# Shaping a nanobody against a DUF2158 domain protein

Target, a DUF2158 domain-containing protein from Hyphomicrobiales: MTYRTGDHVKHIPSGEEWVVAWCDGDDLAWCGWPDGMARTSDCRLVKRASDDEHMRAVFEVSKSDGPRGAKVRRMYPEVAARAAKEGE

Starting nanobody (VHH): QVQLQESGGGLVQAGGSLRLSCAASGRTRSIANIGWFRKAPGKEREFVAAISWALGFTYYADSVKGRFAFSRDNAKNTVYLQMNSLKPEDTAVYYCVARVETGGGEKALDYYNYWGQGTQVTVSS

Folding the sequences together gives this model.
Amino acid sequence: MTYRTGDHVKHIPSGEEWVVAWCDGDDLAWCGWPDGMARTSDCRLVKRASDDEHMRAVFEVSKSDGPRGAKVRRMYPEVAARAAKEGE
Amino acid sequence: QVQLQESGGGLVQAGGSLRLSCAASGRTRSIANIGWFRKAPGKEREFVAAISWALGFTYYADSVKGRFAFSRDNAKNTVYLQMNSLKPEDTAVYYCVARVETGGGEKALDYYNYWGQGTQVTVSS
């Protein structure tokens, strides 16, 4: 089960819907209120990001100076670089 | 350090509208979320609305869904809360909050919350 940046997921234990910041194995970081971490296996897909939505989401998260921006830049270097170039 | 400056509160009749603003300044590049909480006399502080800064998605308390709309102006590091169809029950001090990533590793995210001074919203019947 693999999610990508920009996917919408539902966290089964809490019932909350989140937007994926990154997913790496059973570790999932999400954007919401508040941000957090969860097990990937505790989530289900609500809406798959299109390729364009995914690229835009990677670009936007990668702008952060914090740890999740750094993680996204490491996971998606070609997409992040292309998205940054296109966003100029 | 992040500083928040709120504006837009006031007195309005039931059914009316107000727009709150919150301008963020300082080290804003690690802001994860900006949102609004409110505190009414005799009640606990409650969540109203928030935005995921990076992705622009908004989240609302059930009590305000459909009546309040969150928006932002990235160029000004400013968020807005458009409050429509106001009810006396919306009377409260509204606080802007910025949630900022302060460090930590990939496995444990550390956050610090910066609060604004609050702005009074009073809805008369």

The site combines the target's G32 to D35 loop, neighboring strands, and a stretch of helix and loop from A57 to R74. The binder's framework and hypervariable loops (CDR1 to CDR3) surround target W33, while CDR3 also reaches target R68, K71 and R74. Numbering is sequential along each chain and follows no antibody scheme.

All structures and binding effects here are computed estimates, untested by experiment. Each variant carries replacements in the binder and is compared with the reference, the best design so far.

## The target surface from V61 to R68

E101D, in CDR3, gives a predicted loss. The glutamate lies along target G66, P67 and R68 and forms a salt bridge with R68. Aspartate keeps only the P67 contact and remains near the like charge of target D35. One methylene shorter, it probably cannot reach the arginine.

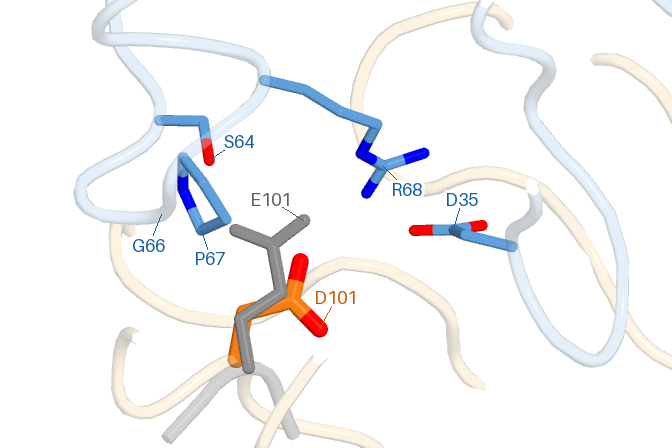
Binder E101D near target D35, P67 and R68, with the old side chain gray, the new one orange and target residues blue. Throughout, dashed lines are the polar contacts of just the one model drawn; the text counts only contacts that most of the models share.

A54S, in CDR2, brings a large predicted gain and becomes the reference. Both alanine and serine rest against target V61. Elsewhere, binder E101 gains a hydrogen bond to the backbone of target R68 and leaves G66. The local contacts do not explain so large an effect.

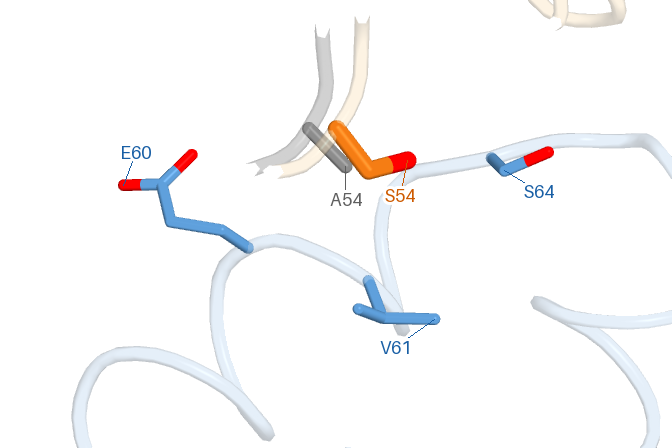
Binder A54S beside target E60, V61 and S64.

S30Y, in CDR1, makes a much poorer predicted binder. Serine only grazes target S64 to G66, whereas tyrosine lies against D65 and G66. Other contacts shift: binder V97 and R99 meet target W33, but binder A32 leaves target D35 and binder S52 stops packing against target C31 and G32. In this setting, the ring may unsettle the central fit.

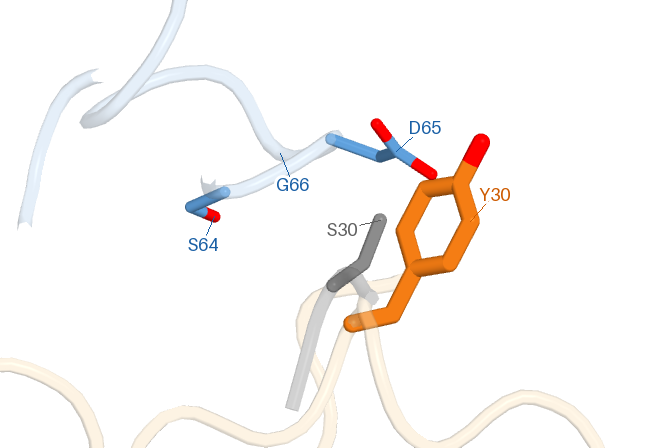
Binder S30Y beside target S64, D65 and G66.

## Around the target's W33 loop

R99G, in CDR3, causes a large predicted loss. Arginine contacts target P34 and hydrogen-bonds to the backbone of D35; glycine makes no lasting contact. Removing the side chain probably deprives this loop of support and the acidic D35 of a nearby positive charge.

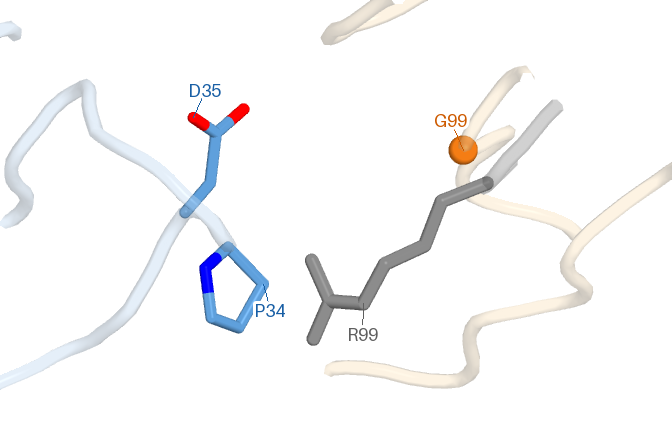
Binder R99G beside target P34 and D35.

With Y111E, also in CDR3, the predicted loss is again large. Tyrosine merely brushes target D35, G36 and R68, and glutamate holds on to none of them. Binder N33 also loses its hydrogen bond to the D35 backbone. The ring may help shape CDR3, and an added acid may be unwelcome near D35.

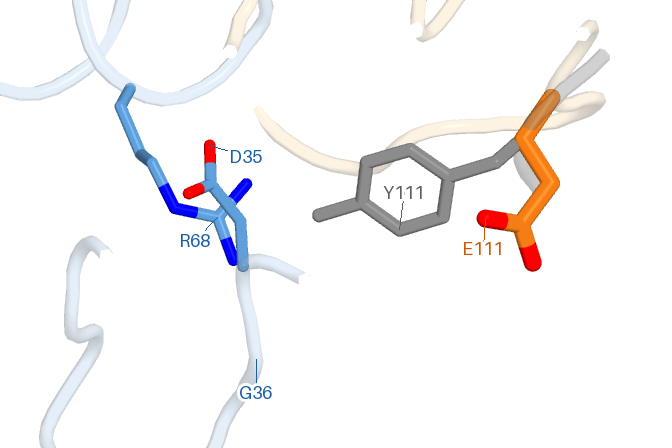
Binder Y111E near target D35, G36 and R68.

A50V, in CDR2, yields a far poorer predicted binder. Either residue touches target W33, but with valine, binder A32 and S52 lose packing against the target loop. The branched side chain likely crowds a space that suits a methyl group.

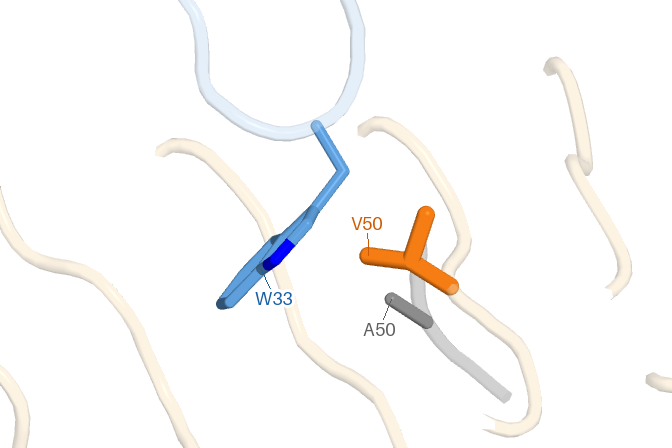
Binder A50V against target W33.

## Packing near target P67 and W33

L109I, in CDR3, is a predicted gain and is carried forward. In the reference, leucine has no persistent target contact. Isoleucine settles against target P67 and R68, and binder E101 regains target G66. Branching closer to the backbone may present the hydrophobic surface at a better angle.

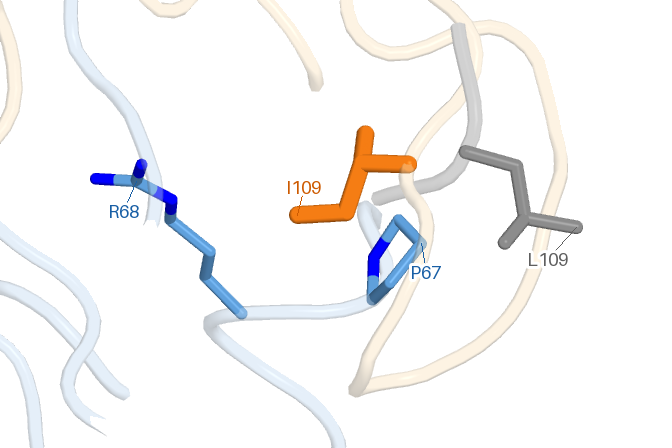
Binder L109I beside target P67 and R68.

I109V leaves predicted binding about the same, so isoleucine stays. Valine keeps target P67 but loses R68. This suggests that the shared branching matters more than the extra reach.

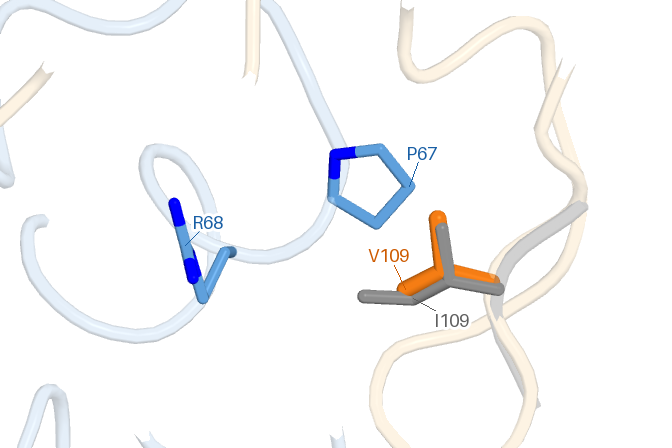
Binder I109V beside target P67 and R68.

S30Y and G35I together, both in CDR1, make a better predicted binder and form the new reference. Tyrosine again covers target D65 and G66. Isoleucine reaches target W33, which glycine did not engage, while binder F37 loses that contact and binder I109 gains target M37. Filling space beside the tryptophan is a plausible benefit, especially since S30Y alone fared badly. However, G35I is not tested alone and the reference has changed, so the credit belongs to the pair.

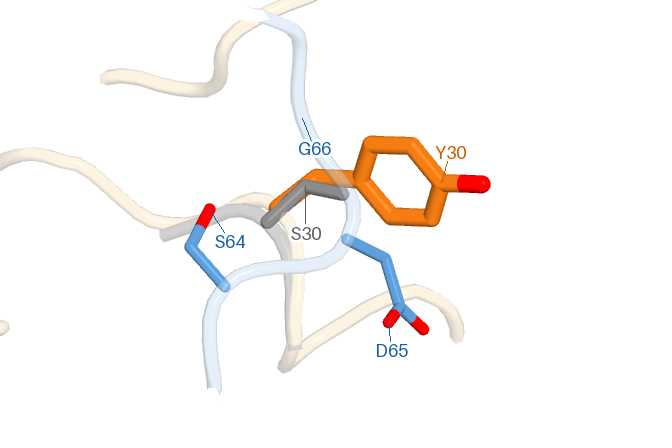
Binder S30Y, from the paired variant, beside target S64, D65 and G66.

## Polar contacts at target D35, D65 and R68

R99V results in a predicted loss. Like glycine, valine retains neither the contact with target P34 nor the hydrogen bond to the D35 backbone. Binder N33 also loses a hydrogen bond to D35 and its packing against target W33. Both replacements suggest that position 99 needs length and a hydrogen-bond donor.

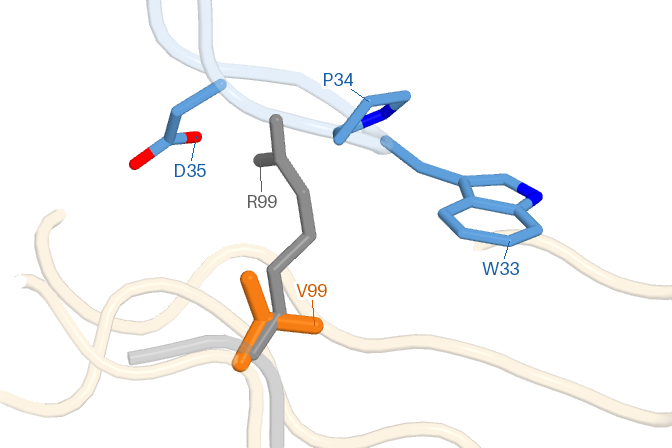
Binder R99V near target W33, P34 and D35.

E101D, on the current reference, is a poorer predicted binder. Glutamate now holds target R68 through both a salt bridge and a backbone hydrogen bond. Aspartate loses these and the G66 contact, leaving only P67. Again, the same charge appears insufficient without the reach.

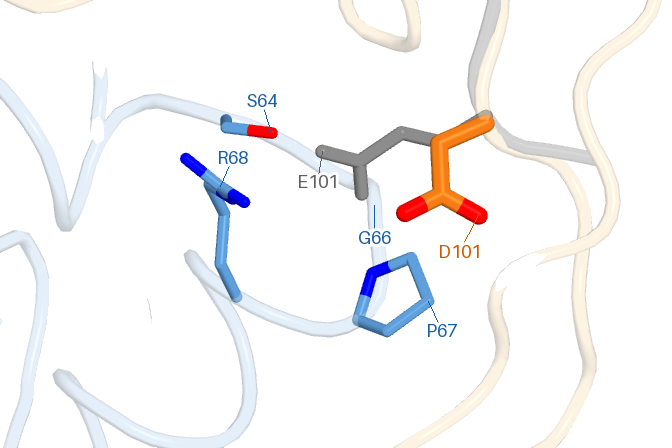
Binder E101D beside target G66, P67 and R68.

R29N, in CDR1, makes no appreciable predicted difference and is not kept. The backbone hydrogen bonds to target S64 and D65 survive, while a side-chain hydrogen bond to D65 replaces the salt bridge. The interaction seems to rest mainly on the backbone, with the charge dispensable.

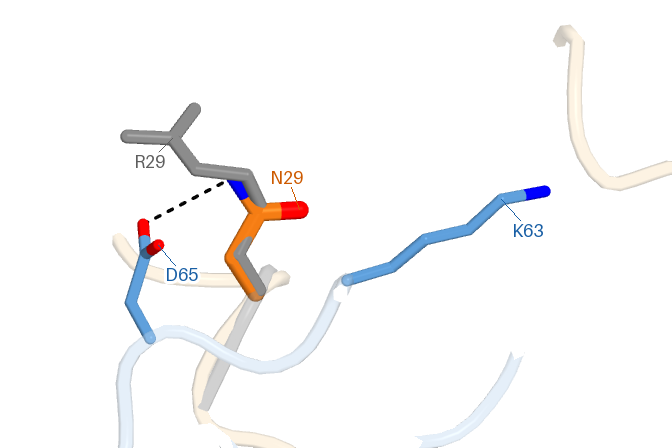
Binder R29N near target K63 and D65.

For S52G, in CDR2, the result is a predicted loss. Serine fits against target C31 and G32 and hydrogen-bonds to D35 and the G32 backbone. Glycine only skims G32, and binder N33 loses its hydrogen bonds to D35 too. The small hydroxyl probably helps organize a shared polar network.

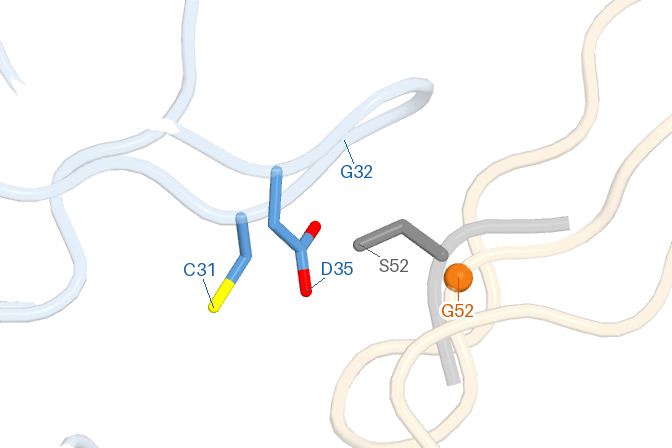
Binder S52G beside target C31, G32 and D35.

## The rim and center of the site

Combining S54N in CDR2 with Y111K in CDR3 produces a large predicted loss. Asparagine keeps target V61 and adds contact with E60, including a hydrogen bond to its backbone. Lysine retains only a faint touch on target D35, while binder N33 and S52 lose hydrogen bonds to the central loop. Neither replacement can be blamed separately, although the result agrees with Y111E in suggesting a supporting role for the tyrosine.

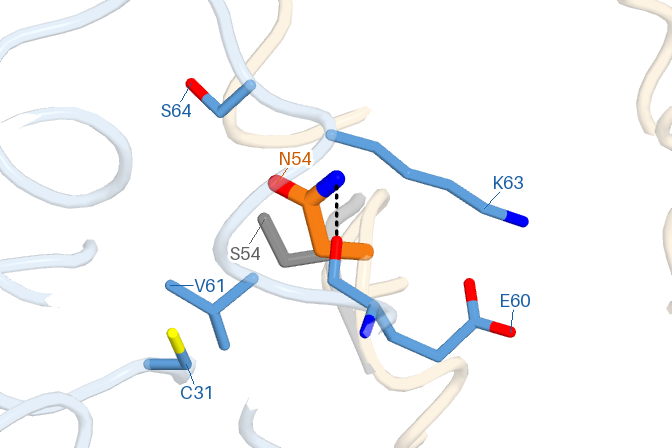
Binder S54N, from the paired variant, near target E60, V61 and S64.

E101R gives a much poorer predicted binder. Glutamate paired with target R68, but the arginine variant cannot be placed reliably, so its contacts are unknown. Repulsion from R68 is a likely cause.

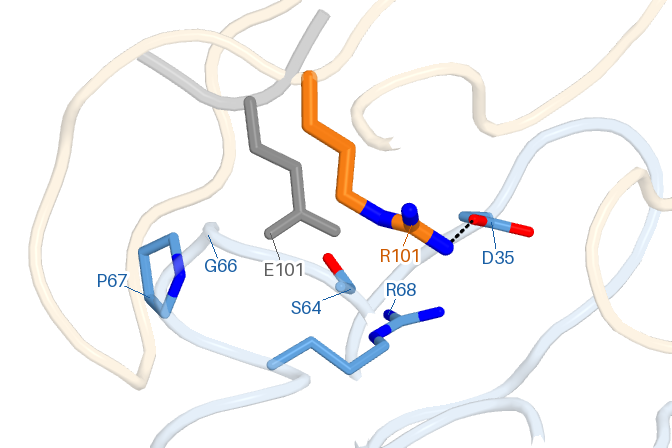
Binder E101R near target G66, P67 and R68.

Y30S in CDR1 with F57Y in CDR2 leaves predicted binding essentially unchanged, and the reference stands. Serine gives up the close contact with target D65 and G66. Tyrosine keeps phenylalanine's contact with target V19 and adds packing and a hydrogen bond with H8. The effects may cancel, or both may be small.

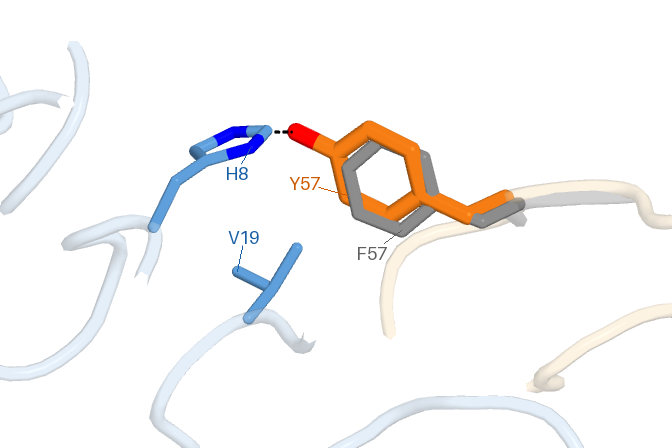
Binder F57Y, from the paired variant, beside target H8 and V19.

N33W, in CDR1, leads to a large predicted loss. Asparagine nestles against target W33, P34 and D35, hydrogen-bonding to the G32 and D35 backbones and the D35 side chain. With tryptophan, the modeled binding position is too uncertain to interpret. The bulky ring probably neither fits nor reproduces those bonds.

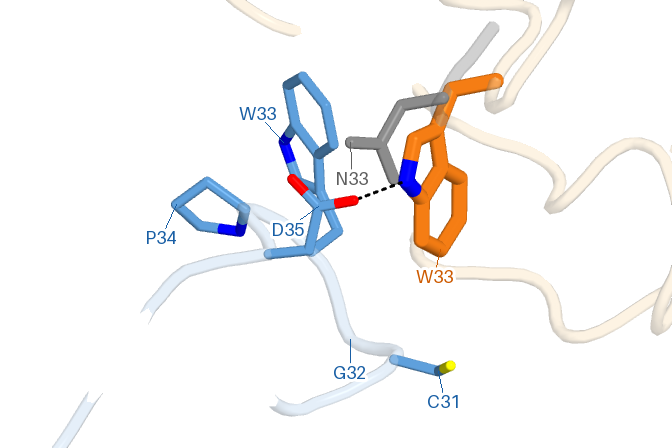
Binder N33W beside target G32, W33, P34 and D35.

## What the target wants

The best design carries S30Y, G35I, A54S and L109I. It is a far better predicted binder than the start, and its interface is modeled with confidence.

Final nanobody: QVQLQESGGGLVQAGGSLRLSCAASGRTRYIANIIWFRKAPGKEREFVAAISWSLGFTYYADSVKGRFAFSRDNAKNTVYLQMNSLKPEDTAVYYCVARVETGGGEKAIDYYNYWGQGTQVTVSS

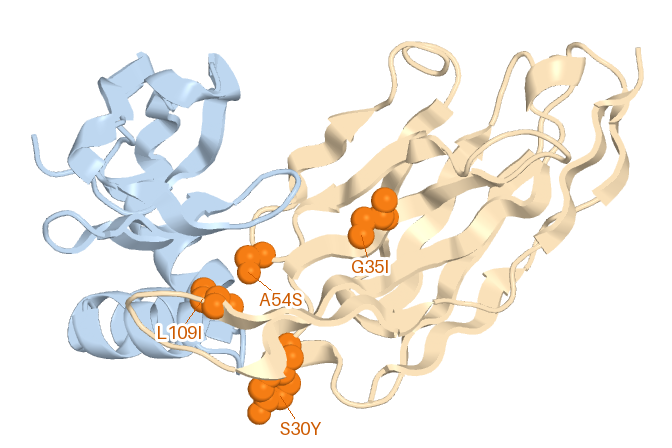
The final complex, with the target pale blue, the binder pale orange and side chains that differ from the start as orange spheres.

The predictions favor a close fit around the target's G32 to D35 loop. Compact polar side chains at binder N33 and S52, and the long donor R99, supply hydrogen bonds. Binder I35, F47, A50 and Y59 surround target W33, with position 50 best kept small.

Beside target P67 and R68, the predictions favor glutamate at binder 101, isoleucine or valine at 109, and tyrosine at 111 despite its light contact. Serine is preferred to alanine at binder 54, for unclear reasons. Binder L55 covers a hydrophobic patch including target V19 and V61, while binder E106 pairs with target K71 and R74 and binder K107 with target D27, though these positions were never varied. Binder positions 29 and 57 appear more tolerant, and the value of Y30 remains uncertain.

The changes to avoid, on these predictions, are added bulk at binder 33 or 50, loss of hydrogen-bonding side chains at 52 or 99, a shorter or positive residue at 101, and a charged replacement for Y111.